User: What stands out at this site on the beta-lactamase-inhibitor-like PepSY-like domain-containing protein from Sutterella megalosphaeroides?

Reply: An arginine on one of its strands, which meets both chains of the starting antibody Fv. The structures and binding effects here are all model predictions, with no assay behind them.

User: The target is: MADAVPEVVRAYVQTTFGDIPRIEWDFDEDTNTFEADFELAGDREVELRIRPDGTLFSAKEDVPASEIPEYVKAAALKEIPGARILGANKLTDRTGTVLWDVGLRATNNGRFYRNVRIPEQQLKR

The starting Fv is: VH: EVQLVESGGGLMRPGGSLKLSCAASGFKIDKYAMSWVRQTPEKRLEWVAYISHKGDWKYYADTEKGRFTISRDNAKNTLYLQLSSLKIEDTAMYYCVREGSDYYPFDYWGQGTSVTVSS VL: DIKMTQSPSSMYASLGERVTFTCKASQDISNFLSWFQQRPGKSPKTLIYRASNLFDGVPSRFSGSGSGQDYSLTISSLEYEDMGVYFCLQNYATPFTFGGGTKLELK

The two are predicted to dock like this:
């Protein structure tokens, strides 16, 4: 299966992330993209969708709470004060635009989980 | 062609339970977040619940107060909503909806399944 | 919770008219605003996402605009099939919330 992945697609991963020892490859007929799933140091899971010509369609990185930038946490807590941050997904679209989807536990009676979608462009440190 | 077909609705008494299903075709649900949205008899739309594509994140509207459970079976390409402790105000048409790529909500809607709660 | 206020609640308009609906959020929602159309007897259909992007297959007479708290949907030249109820939705933060709808009736 890995040999069926175009060389330019595999090169994107190597150029962007370096040598990754184990990559799960798949193909998504809906978006006509190769999917790469792998893990970085610090429990950061990455899902890439790369077009056959080697250009990025999207990237999604699971980011544990300890690794979320402080300015992102502050923006999320401004929206839901007193909540506990559980983690985030860092999303990069085909234009390079970054979005943080922050997961929180809102502790109104301890029952409710929330998310807040924070565009990185609006945060700027 | 993307299709979402809901089933499992019906007439219930207060306090009852019901499990709604949504059969997806034309795409793999394991690639998408999914939600349930309901429409009241007054025609108001209310988001009910959300589940991430891996199922590791679930979010619920406050009005359900812990009575509903969203789940997915990606191998069967099916989304579920367990309704428990039903109230009269849960009467609605229940829609299965897909969240699109890049968090575009509700790009495809099912045709709905009707839940009526009355004494 | 983020409250979405749509206005007007209903309107009458003639074929060929330019029609604009508004949707106001109780806070800045960073363009995480969608518009849906519900024709009589049908389930809702997506028209606009991310405030201004036309969903695939939606006629070009529909357009969305706005930012921050204030958003609009415009139909440039009203057609008979545009009759129905129009809803906005914020998906900036859960709980996701809809506006109360604007009913469009043709005269």
């Amino acid at each position: 299966m890995a040999d069926a992945v175009p060389e330019v697609v595999r090169a994107y991963v190597q150029t962007t992330f370096g040598d990754i020892p184990r990559i799960e490859w798949d193909f998504d007929e809906d978006t006509n993209t190769f999917e790469a799933d792998f893990e970085l140091a610090g429990d950061r899971e990455v899902e890439l969708r790369i077009r056959p010509d080697g250009t990025l369609f999207s990237a999604k990185e699971d980011v544990p709470a300890s690794e979320i930038p402080e300015y992102v946490k502050a923006a999320a807590l401004k929206e839901i004060p007193g909540a506990r941050i559980l983690g985030a997904n860092k999303l990069t679209d085909r234009t390079g635009t970054v979005l943080w989807d922050v997961g929180l536990r809102a502790t109104n009676n301890g029952r409710f989980y929330r998310n807040v979608r924070i565009p990185e462009q609006q945060l700027k440190r | 062609e993307v299709q979402l077909v809901e089933s499992g609705g019906g007439l219930m008494r207060p306090g009852g339970s019901l499990k709604l299903s949504c059969a997806a075709s034309g795409f793999k649900i394991d690639k998408y977040a999914m939600s349930w949205v309901r429409q009241t008899p007054e025609k108001r739309l209310e988001w009910v619940a959300y589940i991430s594509h891996k199922g590791d994140w679930k979010y619920y509207a406050d009005t359900e107060k812990g009575r509903f459970t969203i789940s997915r079976d990606n191998a069967k390409n099916t989304l579920y909503l367990q309704l428990s402790s039903l109230k009269i105000e849960d009467t609605a048409m229940y829609y299965c909806v897909r969240e699109g790529s890049d968090y575009y909500p509700f790009d495809y809607w099912g045709q709905g399944t009707s839940v009526t709660v009355s004494s | 919770d983020i409250k979405m206020t749509q206005s007007p609640s209903s309107m009458y308009a003639s074929l060929g008219e330019r029609v604009t609906f508004t949707c106001k959020a109780s806070q800045d929602i960073s363009n995480f605003l969608s518009w849906f159309q519900q024709r009589p007897g049908k389930s809702p259909k997506t028209l606009i996402y991310r405030a201004s992007n036309l969903f695939d297959g939606v006629p070009s007479r529909f357009s969305g605009s706005g930012s921050g708290q204030d958003y609009s949907l415009t139909i440039s030249s009203l057609e008979y099939e545009d009759m129905g109820v129009y809803f906005c939705l914020q998906n900036y933060a859960t709980p996701f919330t809809f506006g109360g709808g604007t009913k469009l009736e043709l005269k």

Numbering runs sequentially along each chain. Binder residues are marked heavy or light, and the rest are the target's. Does light A93R strengthen the binder's hold?

Reply: Yes, it strengthens predicted binding. In CDR-L3, light Ala93 only rests against Val116. Arginine keeps that contact and reaches Glu79 for a salt bridge, which probably outweighs the hydrogen bond lost between heavy His53 and Lys60. This variant becomes the current lead.

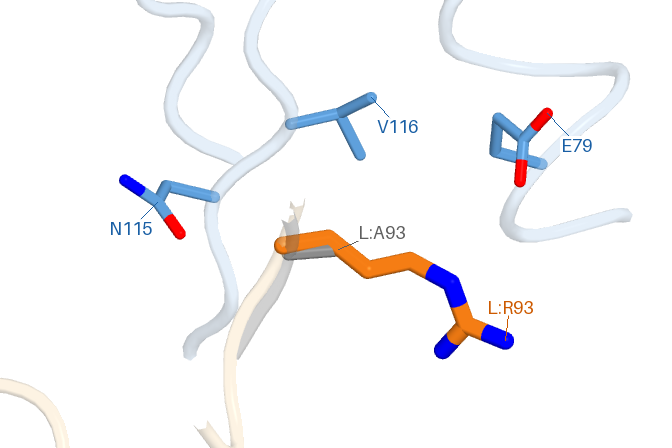
Light A93R near Glu79 and Val116, with the old side chain gray, the new one orange and target residues blue. The close-ups each come from a single predicted structure, whose polar contacts are dashed; the discussion ignores those that don't recur across predictions.

User: Say whether heavy Y103W raises binding.

Reply: It doesn't; predicted binding is flat. Heavy Tyr103 in CDR-H3 just grazes Asp93, while the larger tryptophan lies against Leu91, Leu99, Asp101 and Arg117. Heavy Lys54 loses its salt bridge to Asp62, however, which may offset the gain. Tyrosine stays.

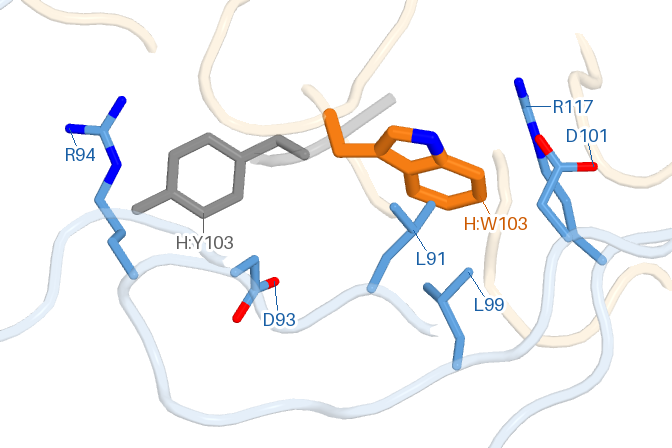
Heavy Y103W among Leu91, Leu99, Asp101 and Arg117 of the target.

User: Give a verdict on heavy S101D with light N91D: tighter, looser or the same?

Reply: Tighter, as modelled. Heavy Ser101 in CDR-H3 hardly reaches Arg49 and Ser58, whereas aspartate pairs with Arg49 and leans on Phe57. In CDR-L3, light Asp91 replaces a backbone hydrogen bond to Arg117 with a salt bridge. Both put an acid beside an arginine, so either could be responsible. The pair joins the current lead.

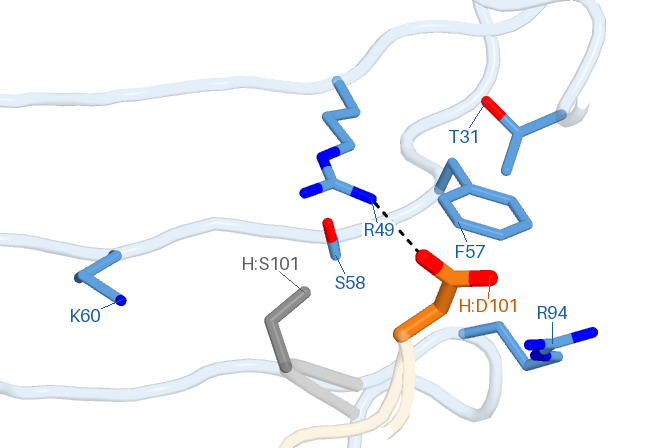
Heavy S101D near Arg49, Phe57 and Ser58.

User: Would ordering light F96T give me a better binder?

Reply: No, a far worse one is predicted. Light Phe96 in CDR-L3 now sits against Asn115, and with threonine the complex has no reliable placement. A small side chain may leave the loop unsupported, though that is inference. Phenylalanine stays.

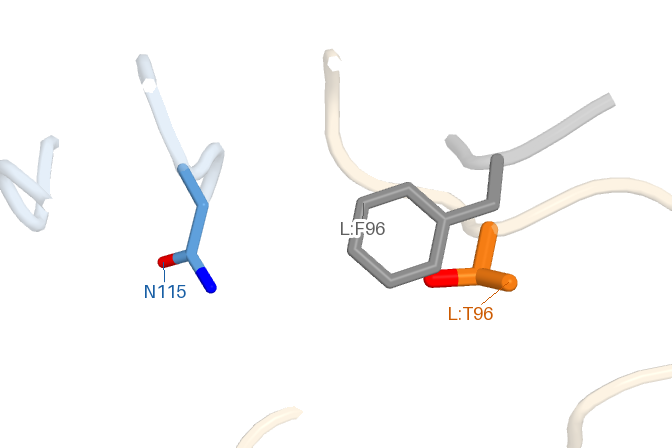
Light F96T beside Asn115.

User: Does heavy Y59H with light F96L give better affinity than the current lead?

Reply: No, poorer predicted affinity. In CDR-H2, heavy His59 keeps the tyrosine's contacts with Tyr113, Arg114 and Asn115, and adds a hydrogen bond to Asn115. Light Leu96 loses the ring's contact with Asn115, and heavy Asp101 ends up near the like-charged Asp28. The missing ring is a plausible cause, but histidine is not tested alone. Neither change is kept.

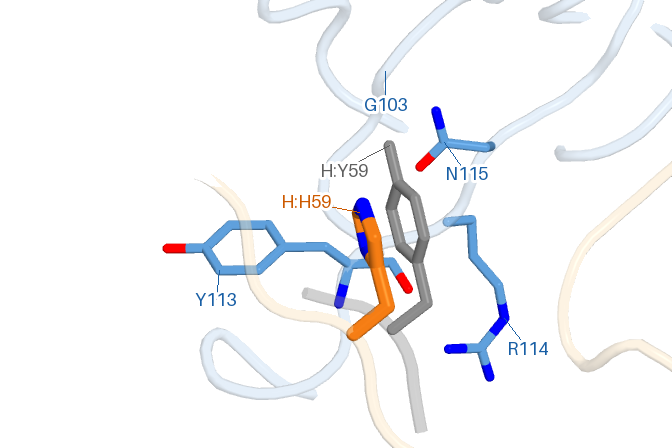
Heavy Y59H alongside Tyr113, Arg114 and Asn115.

User: Does heavy Y103F with light D91E strengthen the hold?

Reply: No, predicted binding gets much weaker. In the current lead, heavy Tyr103 nestles against Ser58, Ala59, Lys60 and Leu91 and hydrogen-bonds to the Ala59 backbone. Phenylalanine lacks the hydroxyl and lies against Leu91, Asp93 and Leu99 instead. Light Glu91 keeps its charge, but the salt bridge to Arg117 gives way to a backbone hydrogen bond, perhaps because the side chain is too long. Either loss could matter, and both changes are dropped.

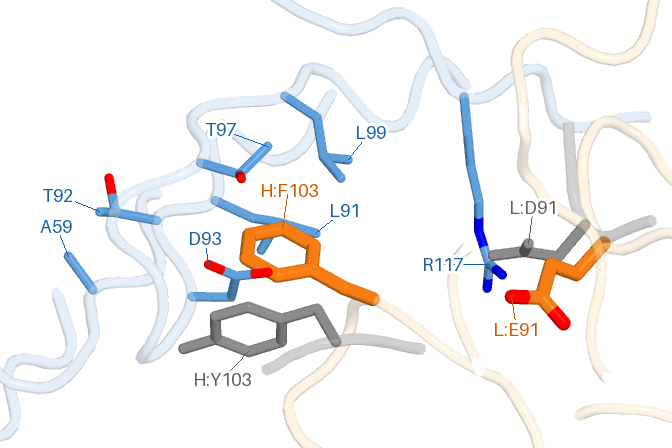
Heavy Y103F and light D91E with Ala59, Leu91, Leu99 and Arg117.

User: Say whether light T94Q with light F96L raises binding.

Reply: It doesn't; it lowers predicted binding sharply. Light Thr94 fastens CDR-L3 to Asn115 through backbone and side-chain hydrogen bonds, and light Phe96 touches the same residue. The variant has no dependable pose. Disturbing both probably unseats the loop, though their shares can't be separated. The current lead stands.

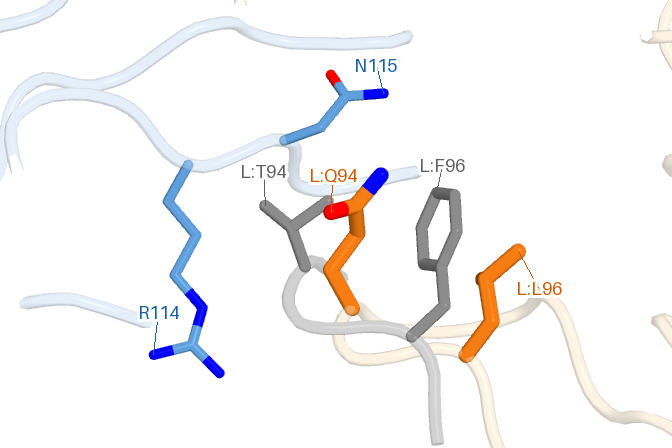
Light T94Q and light F96L near Arg114 and Asn115.

User: Heavy D101Y with light F96S: tighter, looser or the same?

Reply: Much looser, by prediction. Heavy Tyr101 touches Thr31 and Arg49 but cannot form the aspartate's salt bridge, and light Ser96 makes no lasting target contact. Heavy Tyr103 also loses its bond to the Ala59 backbone. A charge and a ring go together here, so neither takes sole blame. Both changes are discarded.

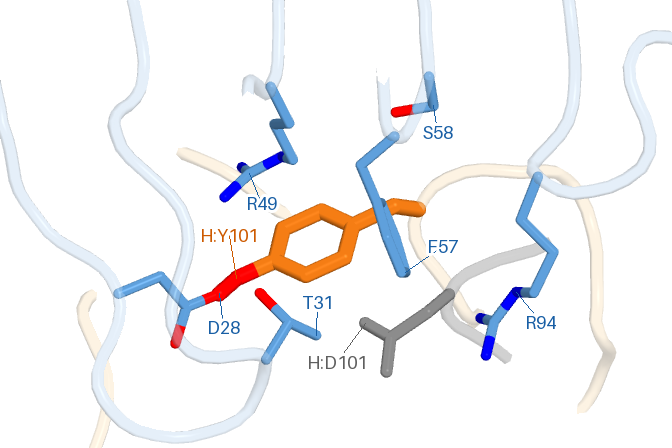
Heavy D101Y near Thr31, Arg49 and Phe57.

User: Would light Y92N be a better binder to order?

Reply: No, it is expected to be worse. Light Tyr92 in CDR-L3 hydrogen-bonds to Glu79 and covers Glu79, Val116 and Arg117. Asparagine preserves the backbone pairing with Arg117 and adds a bond to that backbone, but apparently cannot replace the ring's reach and surface. Tyrosine remains.

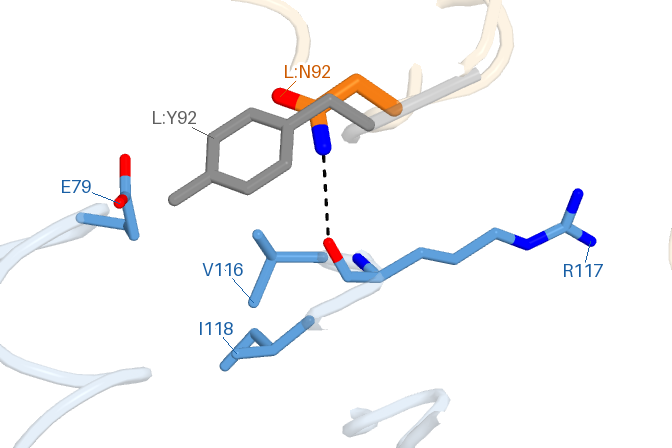
Light Y92N with Glu79, Val116 and Arg117.

User: Does heavy Y103D with light R93A improve affinity?

Reply: No, computed affinity is far poorer. The changes remove the ring lying between Ala59 and Leu91 and undo the salt bridge from light Arg93 to Glu79. No trustworthy pose emerges, so the new contacts are unknown. Reverting to alanine likely costs something, and a charge may sit badly where the ring was. Neither is adopted.

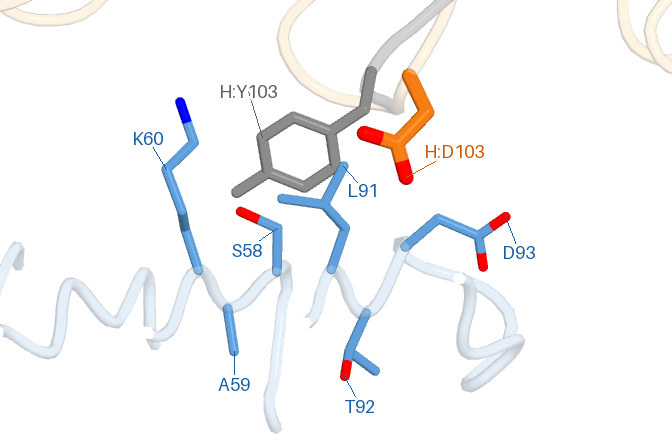
Heavy Y103D laid onto the current lead's pose, near Ser58, Ala59 and Leu91.

User: Does heavy Y103D with light S30Y strengthen binding?

Reply: No, modelled binding gets far weaker. Light Ser30 in CDR-L1 only brushes Pro119, and what tyrosine does there is unclear because the pose is again uncertain. Heavy Asp103 is common to this variant and the previous one, making it the likelier culprit, though it is never isolated. The current lead is unchanged.

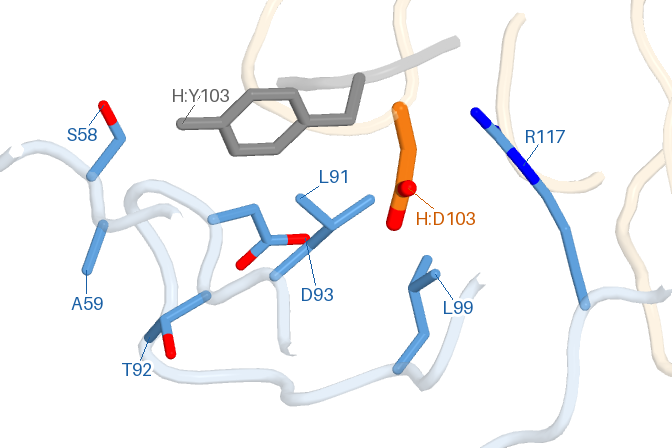
Heavy Y103D laid onto the current lead's pose, with Ala59, Leu91, Asp93 and Arg117.

User: Say whether light R93K raises binding.

Reply: It doesn't; binding is predicted to stay about level. Like arginine, lysine forms a salt bridge with Glu79 and touches Val116, and it also bonds to the Glu79 backbone. A long, positive side chain seems to be what counts. Arginine is retained.

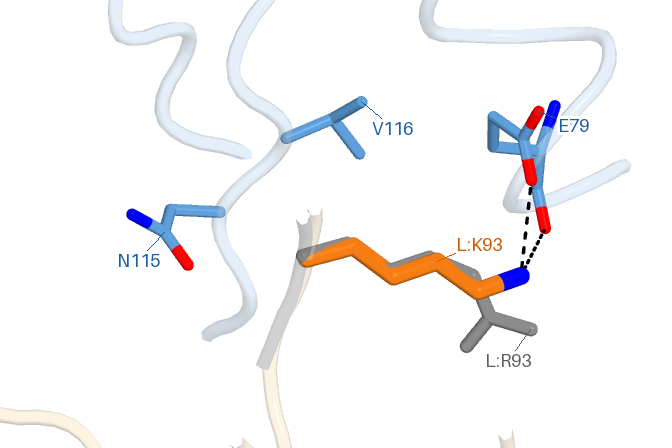
Light R93K beside Glu79 and Val116.

User: What is the verdict on light R50N?

Reply: Much looser, as computed. Light Arg50 in CDR-L2 forms a salt bridge with Asp93, while the shorter, neutral asparagine finds no stable partner on the target. Heavy Asp102 also loses its bond to the Arg94 backbone, suggesting that the arginine helps hold this loop against the binder. It stays.

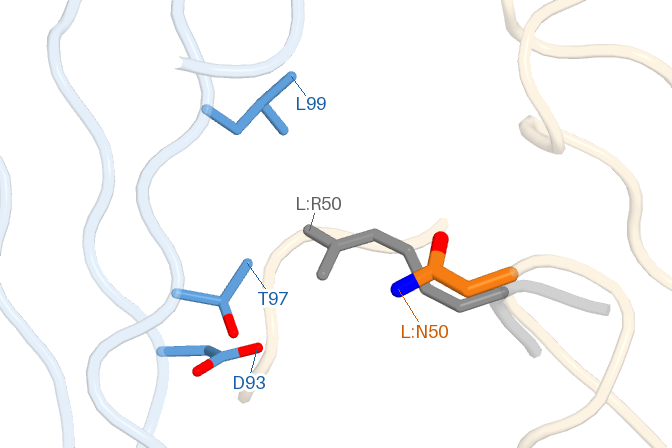
Light R50N near Asp93, Thr97 and Leu99.

User: Would ordering heavy D102Q with light F96Y give me a better binder?

Reply: Yes, a better one is predicted. In CDR-H3, heavy Gln102 gives up the aspartate's salt bridge to Arg94 but keeps the bond to its backbone and adds one to the backbone of Phe57. It also removes a negative charge next to Asp93. Light Tyr96 retains a ring and now hydrogen-bonds to Asn115. Either may supply the gain, and both enter the current lead.

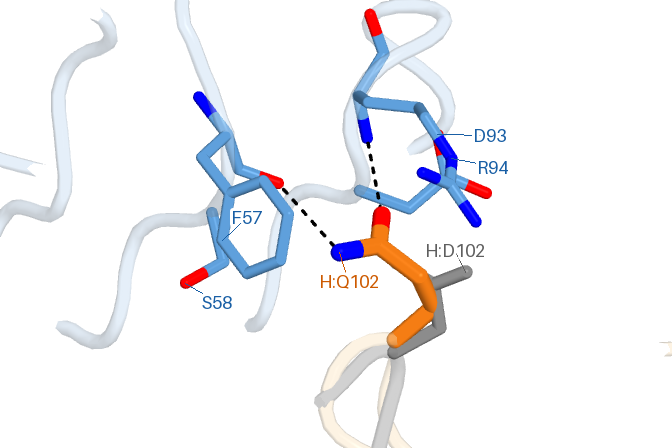
Heavy D102Q with Phe57, Asp93 and Arg94.

User: Does heavy E99Y give better affinity than the current lead?

Reply: No, poorer affinity is expected. Heavy Glu99 in CDR-H3 forms a salt bridge with Arg117. Tyrosine touches and hydrogen-bonds to that arginine but offers no countercharge, and heavy Gln102 loses its bonds to the Phe57 and Arg94 backbones. Charge pairing seems to suit this spot better, so glutamate stays.

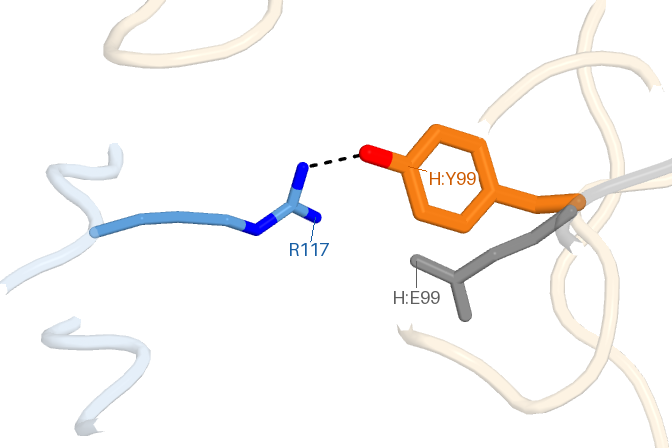
Heavy E99Y beside Arg117.

User: Which design is best overall?

Reply: The one carrying heavy S101D and D102Q with light N91D, A93R and F96Y. It is predicted to bind far better than the start, with a confidently modelled interface.

Its sequence is: VH: EVQLVESGGGLMRPGGSLKLSCAASGFKIDKYAMSWVRQTPEKRLEWVAYISHKGDWKYYADTEKGRFTISRDNAKNTLYLQLSSLKIEDTAMYYCVREGDQYYPFDYWGQGTSVTVSS VL: DIKMTQSPSSMYASLGERVTFTCKASQDISNFLSWFQQRPGKSPKTLIYRASNLFDGVPSRFSGSGSGQDYSLTISSLEYEDMGVYFCLQDYRTPYTFGGGTKLELK

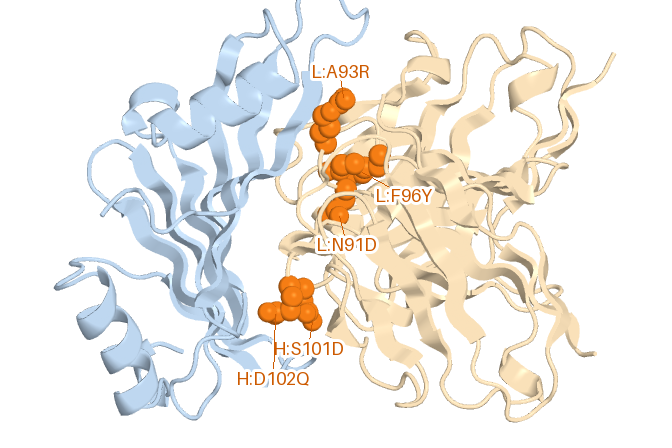
The final complex, with the target pale blue, the binder pale orange and side chains that differ from the start as orange spheres.

User: What does this target want from a binder?

Reply: The predictions favor matched charges: heavy Glu99 and light Asp91 around Arg117, light Arg50 against Asp93, and arginine or lysine at light 93 for Glu79. Along the strand from Asn115 to Arg117, they favor light Tyr92, the hydrogen bonds of light Thr94 and an aromatic ring at light 96.

Heavy 103 suits a large aromatic near Leu91. Heavy Asp101 and Gln102 fit beside Phe57, although each arrives with another change and the aspartate's salt bridge to Arg49 is absent from the final model. Heavy Lys54 and Trp57 also sit at the interface, facing an acidic patch and Leu86 respectively, but are never varied.

The predictions argue against neutralizing heavy 99 or light 50, or removing the rings at light 92 and 96. With less certainty, since they appear only in paired changes, they also disfavor aspartate at heavy 103 and longer side chains at light 91 and 94.